A nanobody against a bacterial prolyl isomerase: learning an interface one mutation at a time

The target is a bacterial peptidyl-prolyl cis-trans isomerase, an enzyme of the family that speeds the rotation of peptide bonds preceding proline; the chain used here may be one domain of a larger protein. The binder is a nanobody, a single antibody domain that reaches its target mostly through three loops, CDR1, CDR2 and CDR3. Both chains are numbered sequentially from their first residue, so the nanobody numbers do not follow an antibody scheme.

Target sequence: MKQLLATLILVFTLACPTLAQDGPRVLIETNKGDILLALDAKTAPKTVANFLRYVESGLYNGTIFHRVIKGFMIQGGGMTGDMQPKPTQAPVINEADNGLKNKVGTIAMARTQDPHSATSQFFINVADNAFLDHKAKSPPGWGYCVFGKVIEGMDVVRAIEKVDTMAKAGHIDVPNTPVVIKRASLASDTTAGEKTSDSQKEKKK

Starting binder sequence: QVQLVETGGGLVQPGGSLRLSCTASGFNVRDYNMTWYRQAPGKQRELVAVIDIDDTKYNYTDSVRGRFTISRDNTKNMVYLQMNSLKPEDTAVYYCNVAMSESWGQGTQVTVSS

Folding the sequences together gives this model.
Amino acid sequence: MKQLLATLILVFTLACPTLAQDGPRVLIETNKGDILLALDAKTAPKTVANFLRYVESGLYNGTIFHRVIKGFMIQGGGMTGDMQPKPTQAPVINEADNGLKNKVGTIAMARTQDPHSATSQFFINVADNAFLDHKAKSPPGWGYCVFGKVIEGMDVVRAIEKVDTMAKAGHIDVPNTPVVIKRASLASDTTAGEKTSDSQKEKKK
Amino acid sequence: QVQLVETGGGLVQPGGSLRLSCTASGFNVRDYNMTWYRQAPGKQRELVAVIDIDDTKYNYTDSVRGRFTISRDNTKNMVYLQMNSLKPEDTAVYYCNVAMSESWGQGTQVTVSS
């Protein structure tokens, strides 16, 4: 009798507050460990959609972090370990005027000198790189579009940052031993919730 | 089109000073954030210093903070790196650059040796 009344109350309560949103999360599995990204689909919607298209198509699988500069950033998602580019689709418009800043741990789109040329390549900032931020709608001022951040695995990003590099196949700053993206995939947010649940189980502190 | 030429390197004793120069062509340095990098033999390239467009924000890697100063002369289209209190670990080829450009000059060699 009491259990049936509690069940009815819960049904009415759940119907009201269902508008909470978690942004998309992407797990990047590398041969140096895992990196979990939270993407800001509200602030960089076209950029996030472009990135997720490549994640879901499997394009990032088998690509490397092919450009690594200490104290600056790690860049990948465009080339295989033999420095061969993977084919991409049409560029995405540069959304860097969205107010997101190139702070440590943020992910942003790499591109050519044309501000609207980003396709698959991205970089992760390992420092506060304010000089990459949007300042004006001009070629020198467009900046680089941040579209998310690392929420787990910044220690993996730091390990990648510190690898030895060489010149290879006409590119410089290439890791001597390839840092391979084994897989990029959509992730659940249960990992963060499970960690919180385990902490709440500890009563003996 | 973008071209960067680094000069001013040389051999110097520990504790000495050098001023590096970067001459830019194909763009105006006043319109861009400008950077200095270095690469020691057998090591990865590292970001050393940044100056923003309006000369109000600077960033330095920890190992050079207080010893190195980035500056520019917009009328000469040049960027400078003043290096004071030089140490053997500052031995590297030094490069200037702009934004995320993958186009590098030849750099200028700095050797700090007793």

The structures and the effects on binding described here all came from computer prediction; none was measured, and they are best read as reasonable guesses.

The site on the target combines greasy and charged surface. Its strands supply R67, I69, K70, F72, M73 and F123, its helices supply F131, L132 and P140, and K135 and Y144 sit in nearby loops. In the starting model, the binder's CDR3 residue M100 reached into the greasy part, while CDR1 and CDR2 lay over the target's F131 and P140. The binder's framework residues R45 and L47 paired backbone to backbone with the target's K70, and R45 also formed a salt bridge with the target's D173. Each step below made one mutation in the running best, which at first was the starting design.

Step 1 was M100->Y, in CDR3. M100 touched the target's F72, M73, F123, L132 and Y144, and its backbone hydrogen-bonded to the target's R67. With M100->Y applied, binding to the target was presumably much reduced, and the running best stayed as it was. The model could not place Y100 with any confidence, so there were no new contacts to read. Tyrosine is bulkier than methionine and carries a polar hydroxyl, which may have suited this greasy spot poorly.

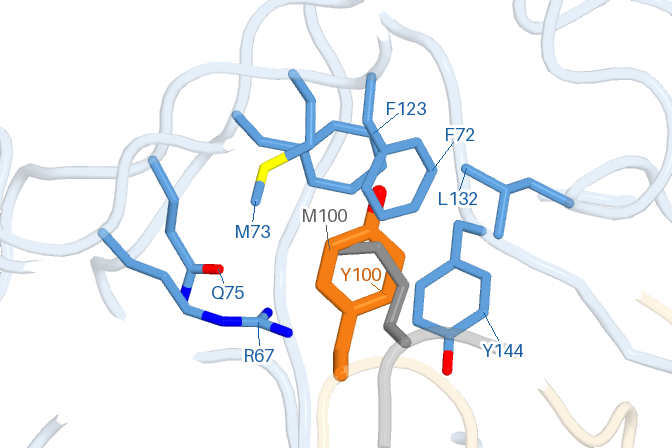
M100->Y with the target's R67, F72, M73, Q75, F123, L132 and Y144; the old side chain is gray, the new one orange and the target's residues blue. The close-ups each come from a single predicted structure, whose polar contacts are dashed; the discussion ignores those that don't recur across predictions.

Step 2 was T35->D, at the end of CDR1, where T35 lay against the target's F131. For this variant, predicted affinity decreased relative to the running best, which was kept. D35 only grazed F131, although the binder's L47 and A99 now touched that ring and its D52 formed a salt bridge with the target's K135. A likely reason is that a charged side chain is a poor neighbor for an aromatic ring, and the gains elsewhere did not make up for it.

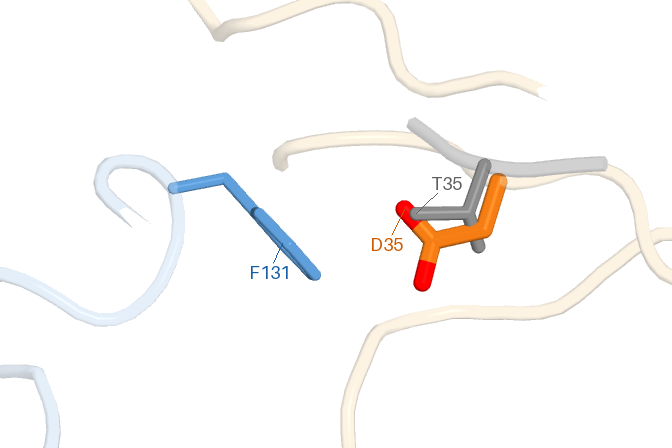
T35->D beside the target's F131.

Step 3 was V50->I, in CDR2. V50 also rested on the target's F131. Modeling suggested that, upon V50->I, the binder lost affinity for the target, so the mutation was not carried forward. I50 still touched F131, and the listed contacts do not explain the loss. Isoleucine is slightly larger than valine, so mild crowding is one possibility.

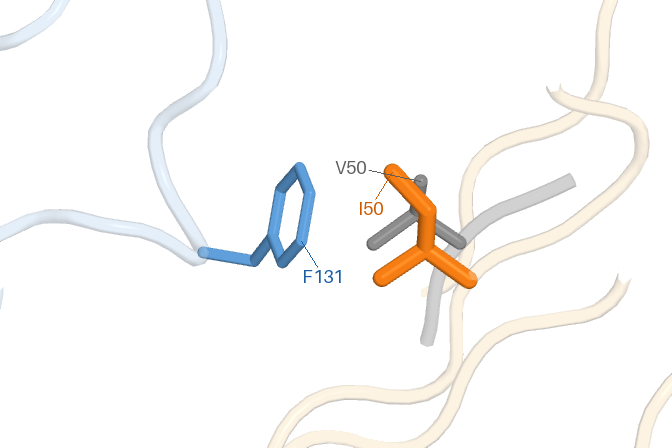
V50->I beside the target's F131.

Step 4 was N59->D, near the end of CDR2, where N59 made only slight contact with the target's D128. With N59->D applied, binding to the target was presumably maintained, at about the level of the running best, which did not change. D59 touched D128 just as lightly, and the binder's D52 gained a salt bridge with the target's K135. Two acidic side chains would normally repel, but with so little contact there was probably not much at stake.

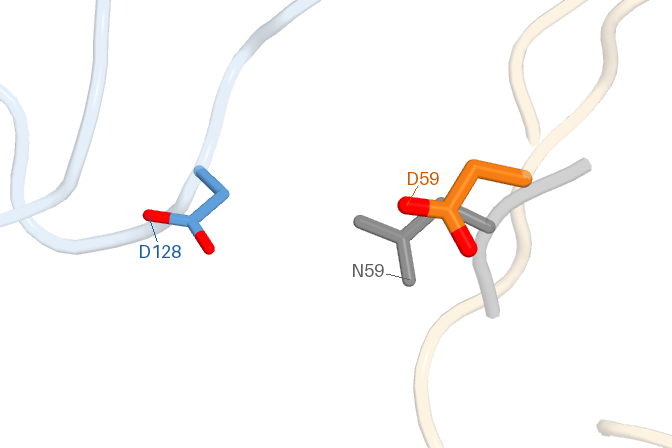
N59->D beside the target's D128.

Step 5 returned to CDR3 with M100->L, in place of the methionine that touched the target's F72, M73, F123, L132 and Y144. For this variant, predicted affinity decreased relative to the running best, and M100 was retained. L100 kept the backbone hydrogen bond to the target's R67 and every side-chain contact except the one with L132, while the binder's D52 again bridged to the target's K135. Leucine is about as greasy as methionine but shorter and branched, so the shape of the side chain probably mattered here as well as its polarity.

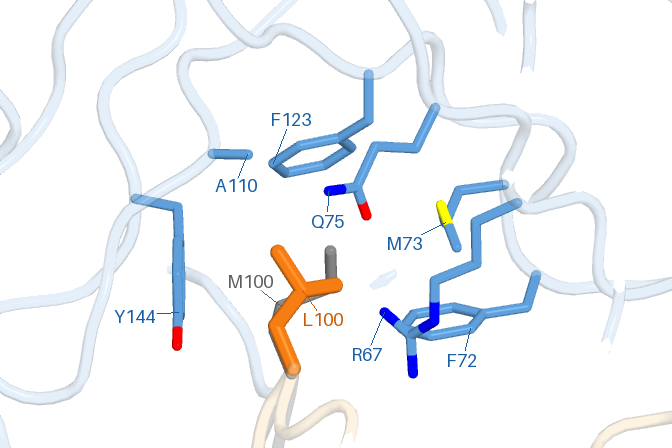
M100->L with the target's R67, F72, M73, Q75, A110, F123 and Y144.

Step 6 was A99->P, the CDR3 position just before M100. A99 only brushed the target's F72, F131, L132 and Y144. Modeling suggested that, upon A99->P, the binder gained affinity for the target, and P99 was carried into the running best. P99 settled against F131, joined there by the binder's L47, while T35 lost its contact with that ring; D52 formed a salt bridge with the target's K135. Proline offers more nonpolar surface than alanine, which plausibly improved the contact with F131. The salt bridge is a weaker explanation, since it had also appeared in variants that did not improve.

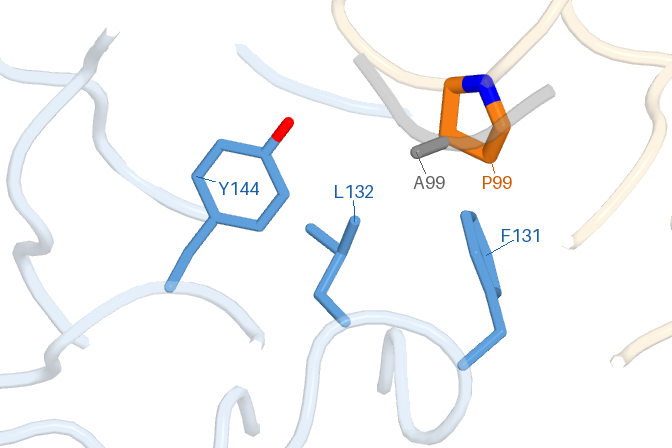
A99->P with the target's F131, L132 and Y144.

Step 7 was S101->P, on the other side of M100. S101 met the target through its backbone, which hydrogen-bonded to R67. With S101->P applied, binding to the target was presumably much reduced, and S101 was kept. The variant had no trustworthy placement, so its contacts cannot be described. Proline's ring stiffens the chain and alters its backbone, a likely problem where the backbone itself makes the contact.

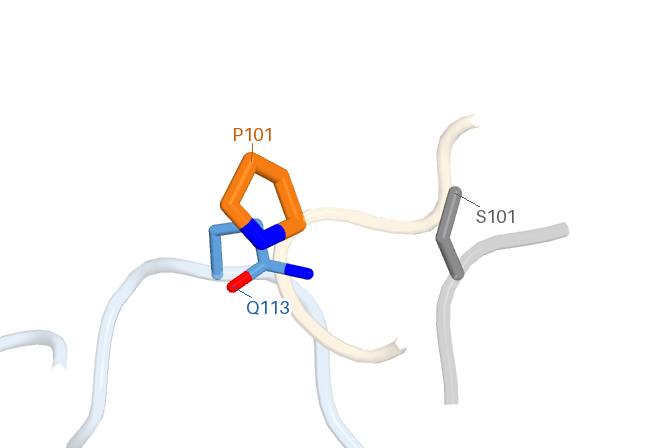
S101->P, laid onto the earlier design's pose, with the target's Q113.

Step 8 was Y32->S, in CDR1, where Y32 lay against the target's P140. For this variant, predicted affinity roughly matched the running best, which stayed in place. The much smaller S32 only grazed P140, but the binder's I53 moved into contact with it. That substitute contact may have balanced the loss, or the tyrosine may have contributed little to begin with.

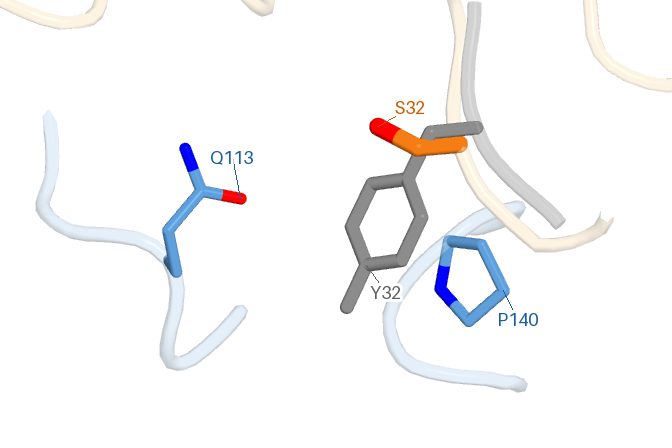
Y32->S with the target's Q113 and P140.

Step 9 was I53->T, in CDR2. In the running best, I53 lay against the target's K135. Modeling suggested that, upon I53->T, the binder retained its affinity for the target, about level with the running best, and I53 stayed. T53 is smaller and more polar, and it made only slight contact with K135. The nonpolar contact with this charged residue was therefore probably worth little.

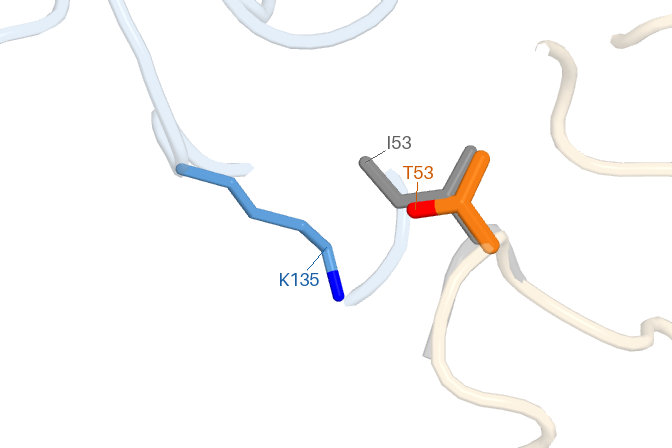
I53->T beside the target's K135.

Step 10 was N33->I, in CDR1. The side chain of N33 hydrogen-bonded to the backbone of the target's F131 and also touched that residue. With N33->I applied, binding to the target was presumably much reduced, and N33 was retained. I33 still touched F131 but had no hydrogen bond, and the binder's I53 shifted its contact from the target's K135 to P140. Isoleucine is both bulkier and nonpolar, so either crowding or the missing hydrogen bond could be to blame; this mutation alone does not separate them.

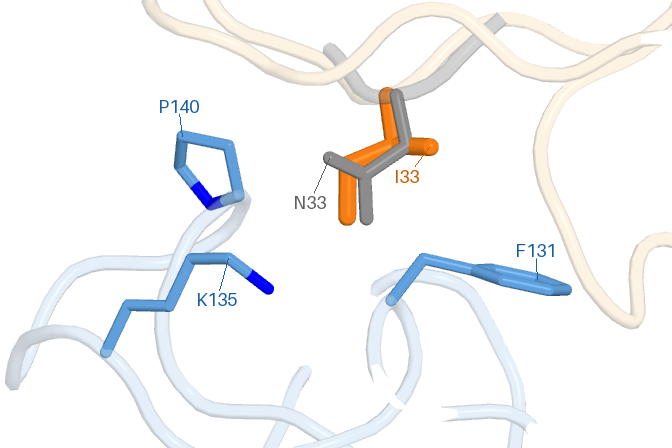
N33->I with the target's F131, K135 and P140.

Step 11 was P99->T, at the CDR3 position where the running best held a proline against the target's F131. For this variant, predicted affinity was about equal to that of the running best, and P99 was kept. T99 also rested on F131, though the binder's Y32 lost its contact with the target's P140. Threonine is close to proline in size, which may be why it served about as well.

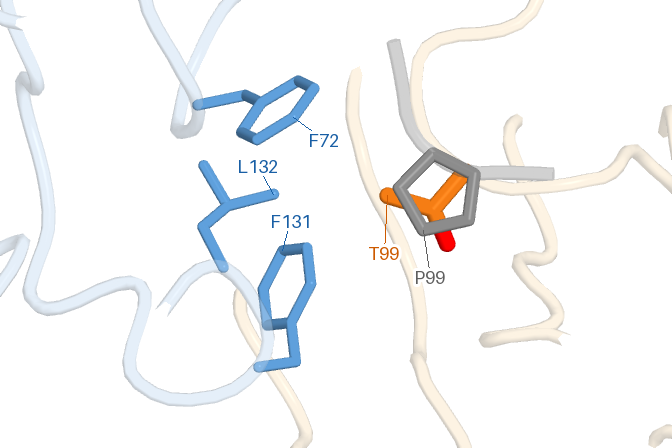
P99->T with the target's F72, F131 and L132.

Step 12 was D31->T, at the start of CDR1, where D31 in the running best only skimmed the target's P140. Modeling suggested that, upon D31->T, the binder kept roughly the same affinity for the target, and the running best was unchanged. T31 touched P140 just as lightly. The acidic charge probably did little for binding here.

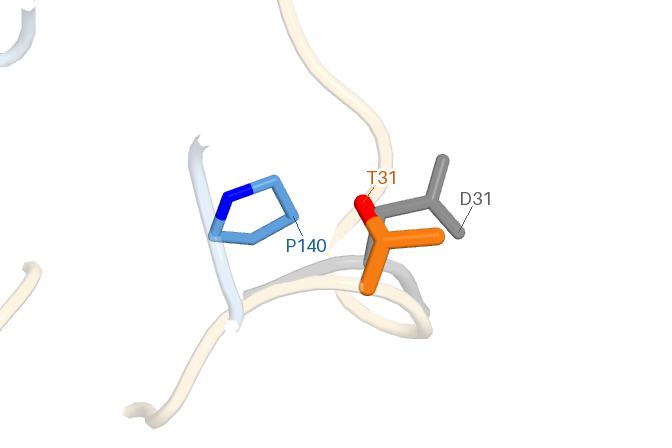
D31->T beside the target's P140.

Step 13 was E102->W, in CDR3, where E102 lay against the target's R67. With E102->W applied, binding to the target was presumably reduced, and E102 stayed. W102 made only glancing contact with the target's R67, Q75 and R111. Replacing an acidic side chain beside a basic one with a large neutral ring gave up a favorable pairing of charges, the likeliest reason for the loss.

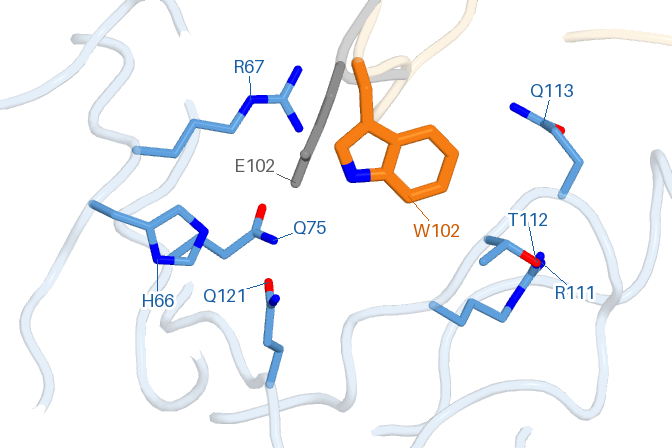
E102->W with the target's H66, R67, Q75, R111, T112, Q113 and Q121.

Step 14 was D52->L, in CDR2. In the running best, D52 formed a salt bridge with the target's K135. For this variant, predicted affinity decreased relative to the running best, and D52 was kept. L52 rested on the target's F131 instead. The new greasy contact apparently did not repay the lost attraction between opposite charges.

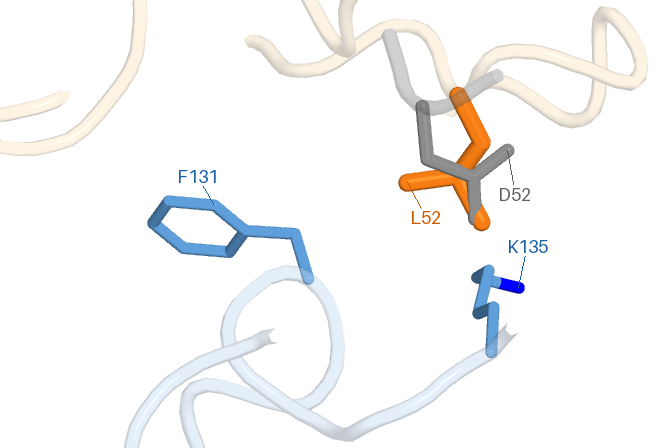
D52->L with the target's F131 and K135.

Step 15 was D31->W, again at the residue that skimmed the target's P140. Modeling suggested that, upon D31->W, the binder lost affinity for the target, and D31 remained. W31 lay firmly against P140, as did the binder's I53, while Y32 was displaced from it. The binder's D52 touched K135 and its E102 gained a hydrogen bond to H171, both on the target. More contact did not mean better predicted binding; the bulk of tryptophan may have disturbed its neighbors.

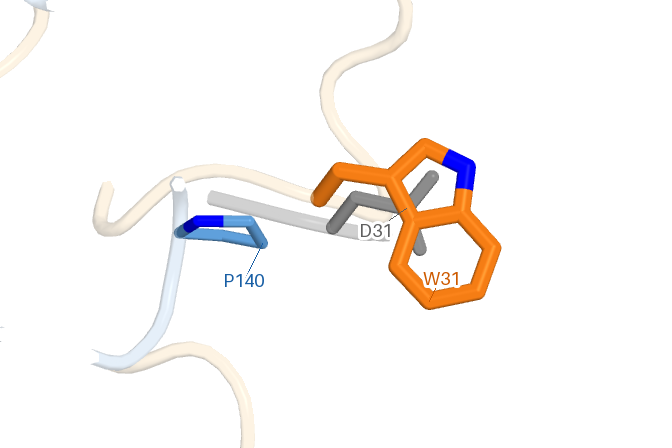
D31->W beside the target's P140.

Step 16 was D31->G, which removed the side chain that skimmed the target's P140. With D31->G applied, binding to the target was presumably maintained, close to the running best, which was kept. G31 still grazed P140. This agrees with the idea that the aspartate side chain added little.

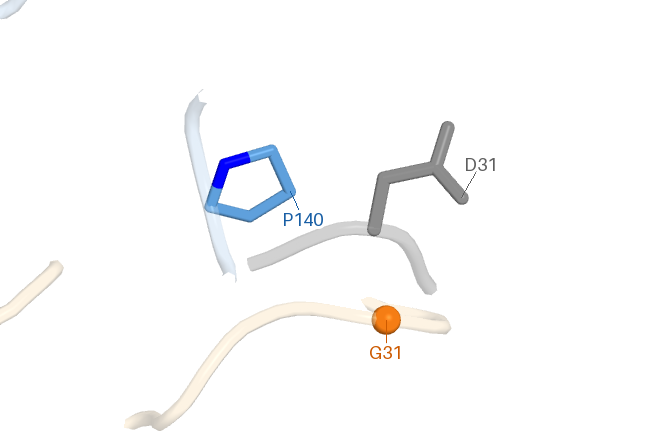
D31->G beside the target's P140.

Step 17 was N33->A, at the CDR1 residue whose side chain hydrogen-bonded to the backbone of the target's F131. For this variant, predicted affinity increased greatly relative to the running best, and A33 was carried forward. A33 touched F131 without the hydrogen bond, the binder's D52 now also reached F131, and I53 lost its contact with the target's K135. Since alanine gave up the same hydrogen bond as isoleucine had, the bond was probably not essential, and the bulk of isoleucine is the likelier cause of its failure. A small nonpolar side chain seems to fit best against this ring.

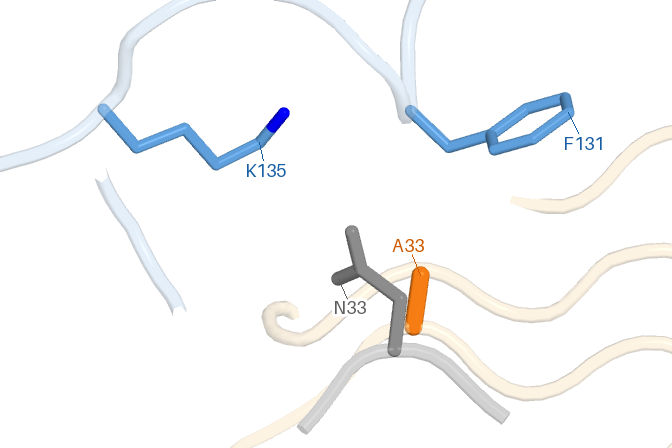
N33->A with the target's F131 and K135.

The overall best design was therefore the starting nanobody with N33->A + A99->P, predicted to bind far better than the start.

Final binder sequence: QVQLVETGGGLVQPGGSLRLSCTASGFNVRDYAMTWYRQAPGKQRELVAVIDIDDTKYNYTDSVRGRFTISRDNTKNMVYLQMNSLKPEDTAVYYCNVPMSESWGQGTQVTVSS

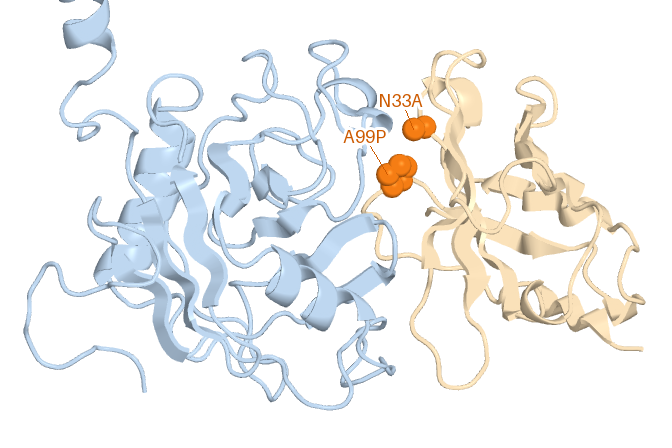
The whole final complex, with the target pale blue, the binder pale orange and the side chains that differ from the start shown as orange spheres.

Taken together, the predictions favor a binder that fits closely around the target's F131. Position 33 wants a small nonpolar side chain: alanine was preferred to asparagine, and isoleucine was strongly disfavored. Position 99 wants something larger than alanine that can rest on the ring, and proline and threonine served about equally. Valine at 50 and threonine at 35 are best left alone, since a slightly larger side chain at the first and a charge at the second were both disfavored.

In the greasy pocket lined by the target's F72, M73, F123 and Y144, the predictions favor methionine at 100 over leucine and, by a wide margin, over tyrosine. Next to it, S101 should keep its backbone free to bond with R67, so proline is to be avoided there. Acidic residues suit positions 102 and 52, facing the target's R67 and K135, though only one replacement was tried at each, and the salt bridge to K135 did not rescue variants that were weak elsewhere.

The rim near the target's P140 is more forgiving. Position 31 accepted threonine or glycine but not tryptophan, and serine at 32 and threonine at 53 changed little, as did aspartate at 59. The framework contacts of Q44, R45, E46 and L47 persisted in the final model, but none was mutated, so their importance remains untested even by prediction.